# Shaping an antibody Fv against a bacterial FeoA-like protein

The binder covers a patch of β-strands on its target, together with the nearby chain ends, a loop and the edge of a helix. The target is a bacterial ferrous iron transporter FeoA-like domain-containing protein, and the binder is an antibody Fv.

Target sequence: MMPLSSVPPGKYRIAEIAGGRNFLMRLSNMGVLKGDMITVIKPAPGPVIIAKGQTRIGIGPGMANRIYVVPQA

Starting design: VH: QVQLVQSGAEVKKPGASVKVSCKAFGYTFTKYLLHWVRQAPGQGLEWVGWIDPNIGFANYAQKFQGRVTMTRDTSISTAYMELSRLRSDDTAVYYCARLSLLRRGYPALDYWGQGTMVTVSS VL: DIQMTQSPSSVSASVGDRVTIACRASQSISKALNWYQQRPGKAPQLLIYAASRLQSGVPSRFSGSGSGTDFTLTINSLQPEDFATYYCQQAYSARLTFGGGTKLEIK

The predicted pose of the binder on its target:
Amino acid sequence: MMPLSSVPPGKYRIAEIAGGRNFLMRLSNMGVLKGDMITVIKPAPGPVIIAKGQTRIGIGPGMANRIYVVPQA
Amino acid sequence: QVQLVQSGAEVKKPGASVKVSCKAFGYTFTKYLLHWVRQAPGQGLEWVGWIDPNIGFANYAQKFQGRVTMTRDTSISTAYMELSRLRSDDTAVYYCARLSLLRRGYPALDYWGQGTMVTVSS
Amino acid sequence: DIQMTQSPSSVSASVGDRVTIACRASQSISKALNWYQQRPGKAPQLLIYAASRLQSGVPSRFSGSGSGTDFTLTINSLQPEDFATYYCQQAYSARLTFGGGTKLEIK
Repeated sequence: MMPLSSVPPGKYRIAEIAGGRNFLMRLSNMGVLKGDMITVIKPAPGPVIIAKGQTRIGIGPGMANRIYVVPQA
Repeated sequence: QVQLVQSGAEVKKPGASVKVSCKAFGYTFTKYLLHWVRQAPGQGLEWVGWIDPNIGFANYAQKFQGRVTMTRDTSISTAYMELSRLRSDDTAVYYCARLSLLRRGYPALDYWGQGTMVTVSS
Repeated sequence: DIQMTQSPSSVSASVGDRVTIACRASQSISKALNWYQQRPGKAPQLLIYAASRLQSGVPSRFSGSGSGTDFTLTINSLQPEDFATYYCQQAYSARLTFGGGTKLEIK
């Protein structure tokens, strides 16, 4: 398992999120939840761009450091 | 040259706590998750948990939840694992190991510390 | 958690033999399987990752295969330094799990 800020482009599942209730709610409002299947389109450095279905979501570096993913092959 | 150097052997009584250190050399300490794995005498490997040295976030195996705390000091590139309320079945060698993404996102524990023997005797 | 079942628990073989060790996952883990070698009194060392990829410095007599739930480690032409215990480990989940180990004894 690796931080979202450290992974190359590919398919992943969100396995853990490092943050309290407010941070989890903020991510949830962006459509980002633990257990979600995502595709990393653009990796770090800078914002990480992920796809969830047809929706693309920009994840800032501070947030990407707190989201942990596992590969989905 | 990547190296993980752990603190020396400990002998503890039941009910006590132990804190094992793991100092990293030869790589950027904050860029890799650090796992803790233990091995009771004559037994297999058992995952204890991991810490992200960058932000200090840790995740523990359910068996250890409430008894283990993983921390780090980035100024000296050192991770710590503290296990409380020790019992005789906590007697084991405790290893730290670095998790790396090998060949485009395949994670593995590529470097291991030498291990720290913790003996809990009544 | 994903359970890893390893067999046999021990095997005795001669130098030059071919040895095969099995590892089964309780659910599909794709190719997210690692093998570690542990010599007596030493820390484990990464041997194979992604089911079949040899770690740098690992002799070519070691090979891994499999995908999904069933995996094998094969040692061709067993050498004296291969006396060790071998562990499989799934890297599919955030919560790592290991097989029970296979102790290889050389006659």

All structures and binding outcomes here are computed, and none is measured. Binder residues carry H: or L: for the heavy or light chain, and target residues have no prefix. Numbering runs sequentially along each chain. Each step changes the best design so far, called the incumbent.

## Step 1: L:A94S

Problem: L:A94, in CDR-L3, rests against the target's N-terminal M1. What does adding a hydroxyl do?

Solution: Predicted affinity is essentially unchanged, so the starting design stays. Serine keeps the M1 contact and H:L33 also reaches M1, but the hydroxyl makes no hydrogen bond to the target.

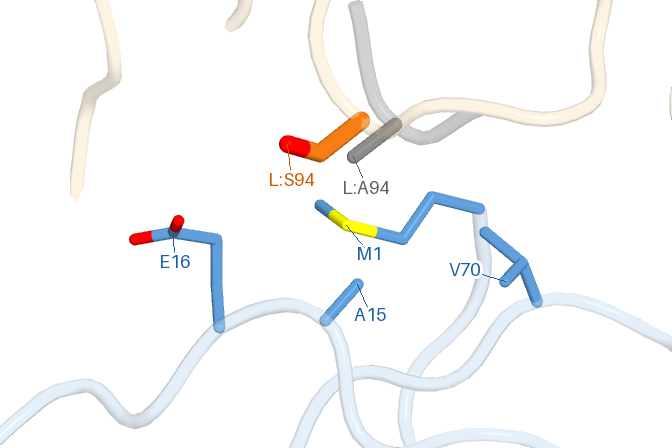
L:A94S beside M1, A15, E16 and V70, with the old side chain gray, the new one orange and target residues blue. Each close-up shows one of several predicted models, with close polar atoms joined by dashes; a bond that most other predictions lack is treated as absent in the text.

## Step 2: H:L101T

Problem: H:L101, in CDR-H3, lies against M2 and V7. How does a smaller, more polar threonine fare?

Solution: Predicted affinity increases, and this variant becomes the incumbent. Threonine only grazes M2, and L:Y92 loses its hydrogen bond to Q72, but neighboring H:L102 now settles against M2, V7 and Y12. The shorter side chain probably makes room for it.

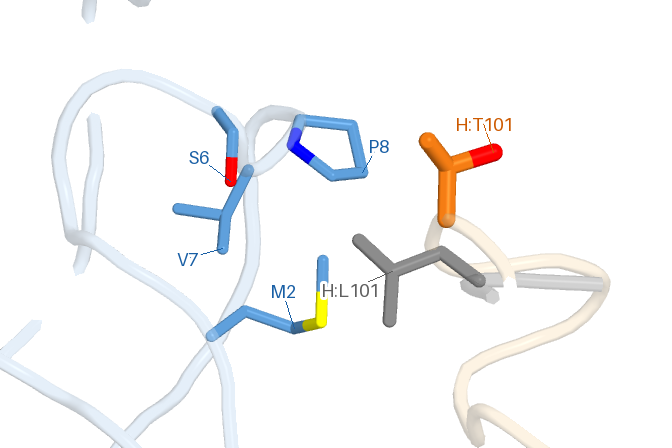
H:L101T with target residues M2, S6, V7 and P8.

## Step 3: H:F57Y

Problem: The ring of H:F57, in CDR-H2, covers A18 and Y68. Does tyrosine make a difference?

Solution: The modelled interface is about as good as before, and phenylalanine stays. Tyrosine keeps both contacts and hydrogen-bonds to E16, while the bond from L:Y92 to Q72 returns. These bonds may only repay the cost of taking polar groups out of water.

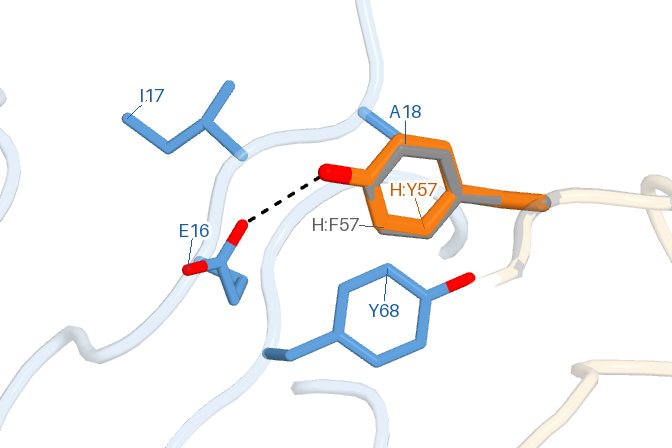
H:F57Y with target residues E16, I17, A18 and Y68.

## Step 4: H:L99F

Problem: H:L99, in CDR-H3, touches M1. What happens with an aromatic ring here?

Solution: The variant is expected to be a much weaker binder and is dropped. Phenylalanine still meets M1, but the binder shifts on the target, and H:L102 loses M2, V7 and Y12. The ring is probably too bulky for the original arrangement.

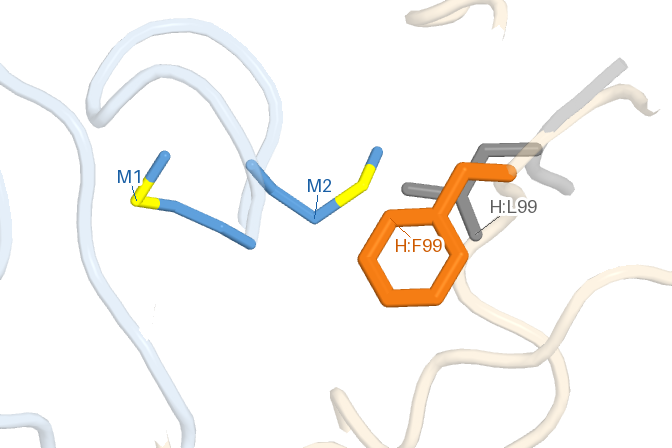
H:L99F beside the target's M1 and M2.

## Step 5: L:A94W

Problem: L:A94 meets M1 with only a methyl group for a side chain. How does tryptophan compare?

Solution: Predicted affinity decreases sharply, so alanine remains. Tryptophan touches A15 as well as M1, which does not explain the loss. So large a ring may crowd a site that accepts alanine or serine.

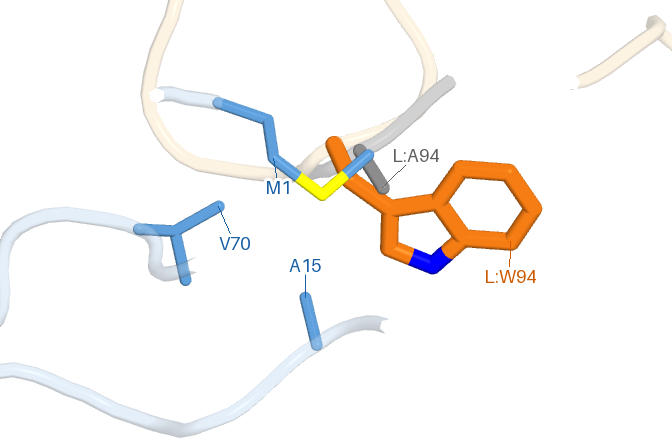
L:A94W with target residues M1, A15 and V70.

## Step 6: H:L102I

Problem: H:L102, in CDR-H3, nestles among M2, V7, P8, Y12 and P71. What follows from swapping in its isomer, isoleucine?

Solution: Predicted affinity holds roughly steady, and the incumbent stands. Isoleucine keeps only M2 and P8, suggesting that an aliphatic side chain of this size need not cover the whole patch.

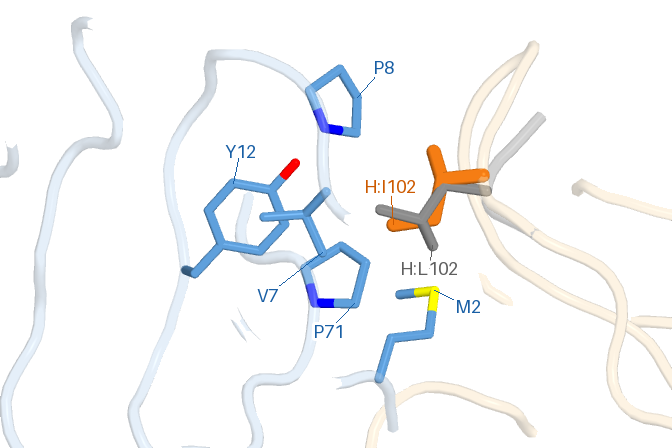
H:L102I with target residues M2, V7, P8, Y12 and P71.

## Step 7: H:L102F

Problem: The same patch around H:L102 is largely nonpolar. How does it receive phenylalanine?

Solution: This is a poorer predicted binder, and leucine stays. The ring misses V7 but reaches M2, P8, Y12 and P71. Isoleucine gives up more contacts without penalty, so the likelier cause is the ring's bulk or flat shape.

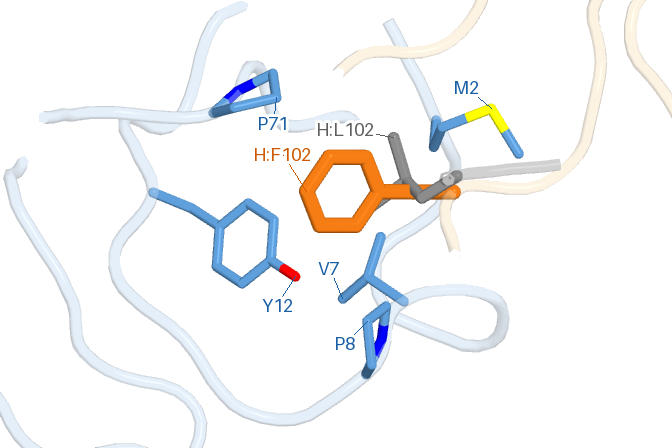
H:L102F with target residues M2, V7, P8, Y12 and P71.

## Step 8: H:L99I

Problem: H:L99 sits against M1. Does it matter if isoleucine moves the branch closer to the backbone?

Solution: The modelled interface deteriorates, and the change is set aside. Isoleucine meets M2 instead of M1. H:L33 gains Y68 and L:Y92 bonds to Q72, but H:L102 again loses M2, V7 and Y12. Both replacements for H:L99 cause that loss, so leucine's shape may help position CDR-H3.

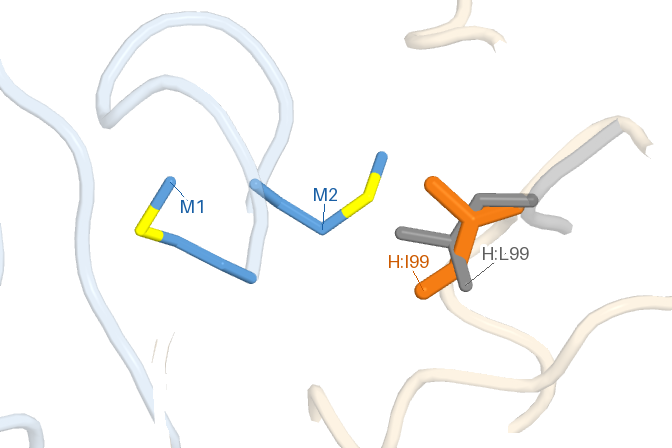
H:L99I beside the target's M1 and M2.

## Step 9: L:Y92L

Problem: L:Y92, in CDR-L3, brushes R13, V70 and Q72. What does leucine do in its place?

Solution: The variant is expected to bind about equally well, and tyrosine is retained. Leucine and L:S30 both contact A73. That residue ends the target chain and may be too mobile to offer much grip.

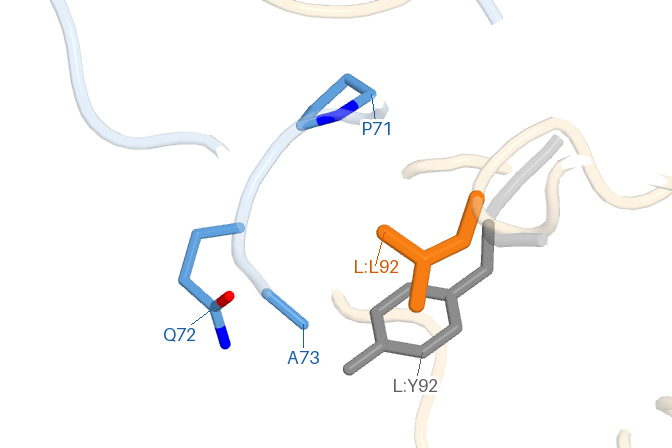
L:Y92L with target residues P71, Q72 and A73.

## Step 10: H:L102V

Problem: H:L102 spans M2, V7, P8, Y12 and P71. What is the effect of valine, one carbon smaller?

Solution: Predicted affinity decreases, leaving the incumbent in place. Valine makes no lasting contact with the target and is probably too short. In this incumbent, the position seems to suit the size of leucine or isoleucine.

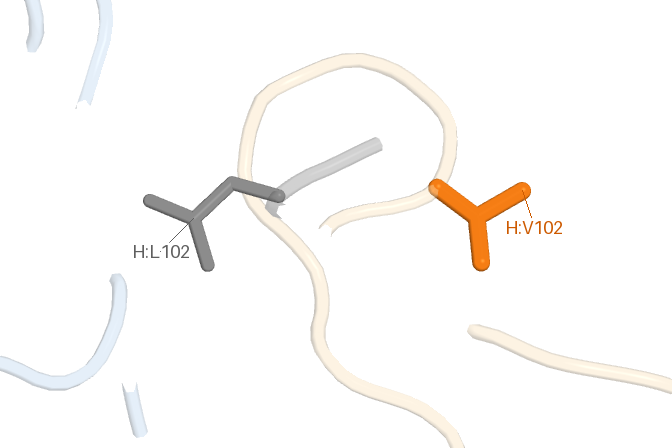
H:L102V, with the earlier binder overlaid on the variant's pose and no target residue near enough to draw.

## Step 11: L:A32L

Problem: L:A32, in CDR-L1, has no consistent contact with the target. What comes of lengthening it to leucine?

Solution: The modelled interface improves, and the change joins H:L101T in the incumbent. Leucine reaches V70 on a target strand, plausibly burying nonpolar surface that alanine leaves open. Elsewhere, H:N59 hydrogen-bonds to E16, L:A94 touches E16 and H:P107 meets M1, while H:L102 lets go of M2, V7 and Y12. The gain may therefore reflect a wider resettling too.

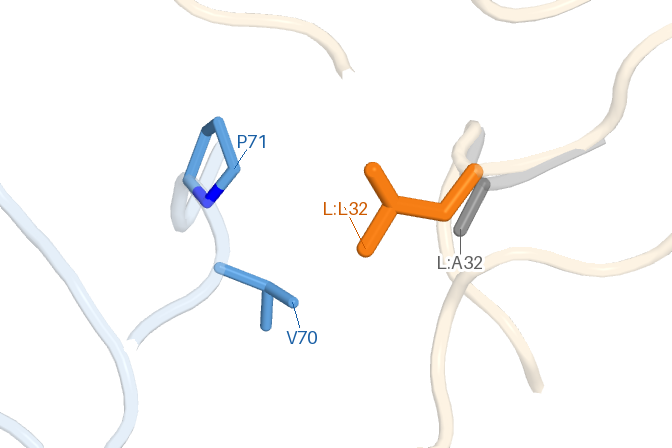
L:A32L beside the target's V70 and P71, with the earlier binder overlaid on the variant's pose.

## Step 12: H:D52E

Problem: H:D52, in CDR-H2, lies against Y68 and hydrogen-bonds to it. How does glutamate, with the same charge and an extra methylene, compare?

Solution: It gives a far poorer predicted binder, so aspartate stays. The variant cannot be placed reliably on the target, leaving its contacts unknown. The bond to Y68 may depend on aspartate's shorter reach.

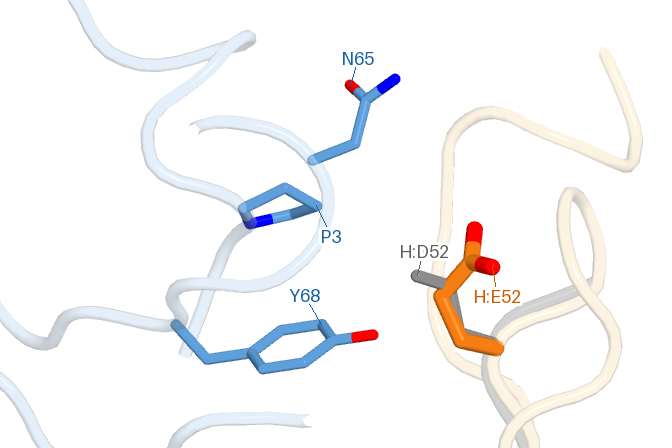
H:D52E overlaid on the earlier design's pose, with target residues P3, N65 and Y68.

## Step 13: L:A94S

Problem: L:A94 now touches both M1 and E16. What does serine do in this setting?

Solution: The variant is expected to be a stronger binder and becomes the incumbent. Serine keeps both contacts and hydrogen-bonds to E16, although H:P107 loses M1 and P71. The same change is neutral in step 1. The likely difference is that E16, in contact with this position since L:A32L, now offers the hydroxyl a partner.

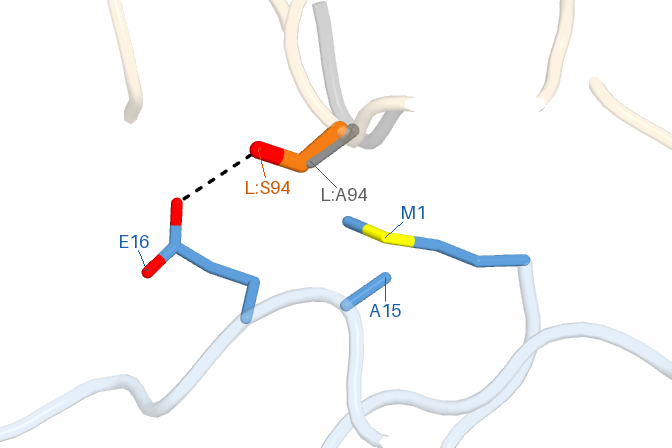
L:A94S with target residues M1, A15 and E16.

## Step 14: H:F57L

Problem: H:F57 now rests on A18, in a target loop. What happens when leucine replaces the ring?

Solution: There is a large decrease in predicted affinity, and phenylalanine is kept. No trustworthy model of the complex emerges, so contacts cannot explain the result. Since tyrosine is tolerated in step 3, a broad aromatic face probably matters here.

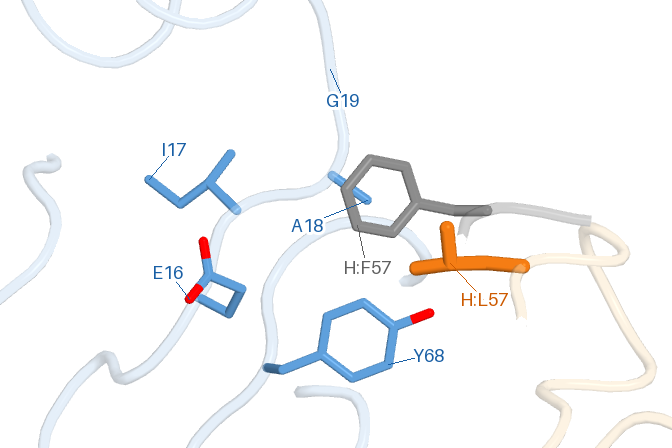
H:F57L with target residues E16, I17, A18, G19 and Y68.

## Step 15: H:I55N

Problem: H:I55, in CDR-H2, leans on R66 in a target helix. How does polar asparagine fare beside this charged residue?

Solution: The modelled interface deteriorates, and isoleucine remains. Asparagine hydrogen-bonds to Y68 but gives up R66. Nonpolar contact with the arginine's long side chain seems to be worth more than the new bond.

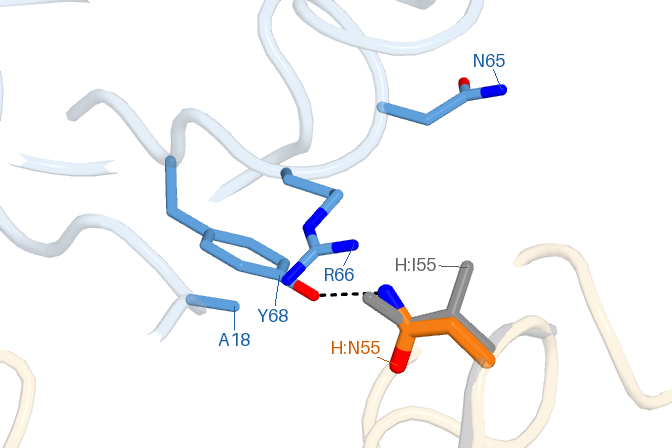
H:I55N with target residues A18, N65, R66 and Y68.

## H:L101T + L:A32L + L:A94S

The best design of the series carries these three changes and is a far better predicted binder than the start, with a confidently modelled interface.

Final design: VH: QVQLVQSGAEVKKPGASVKVSCKAFGYTFTKYLLHWVRQAPGQGLEWVGWIDPNIGFANYAQKFQGRVTMTRDTSISTAYMELSRLRSDDTAVYYCARLSTLRRGYPALDYWGQGTMVTVSS VL: DIQMTQSPSSVSASVGDRVTIACRASQSISKLLNWYQQRPGKAPQLLIYAASRLQSGVPSRFSGSGSGTDFTLTINSLQPEDFATYYCQQAYSSRLTFGGGTKLEIK

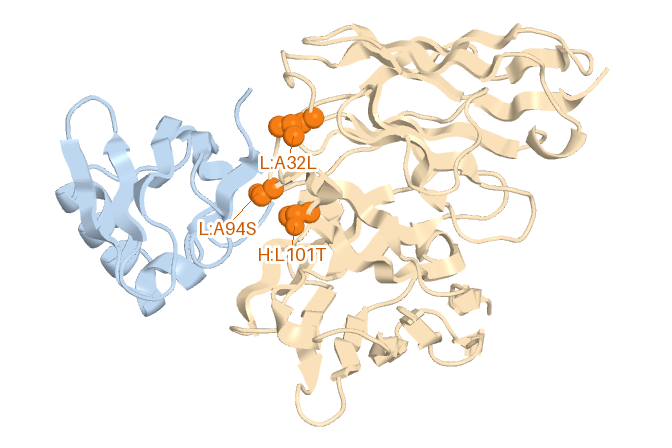
The whole final complex, with the target pale blue, the binder pale orange and the side chains of H:L101T + L:A32L + L:A94S as orange spheres.

## What this target wants from a binder

The predictions favor nonpolar cover for M1, supplied by H:L33, H:W50 and H:L99, where leucine outperforms isoleucine and phenylalanine. Threonine is preferred to leucine at H:101, beside M2, and leucine to alanine at L:32, where it reaches V70. Nearby, H:Y106 rests on P71, and L:Y92 meets R13 with a backbone hydrogen bond.

In CDR-H2, they favor a short acidic side chain at H:52 for Y68, a hydrophobic one at H:55 against R66, and an aromatic ring at H:57 over A18. E16 takes hydrogen bonds from H:N59 and L:S94, although serine's benefit appears only in the design carrying the other two changes.

They argue against bulky rings at L:94, H:99 and H:102, valine at H:102, glutamate at H:52 and leucine at H:57. An added hydrogen bond does not by itself raise predicted affinity, particularly when it costs an existing nonpolar contact.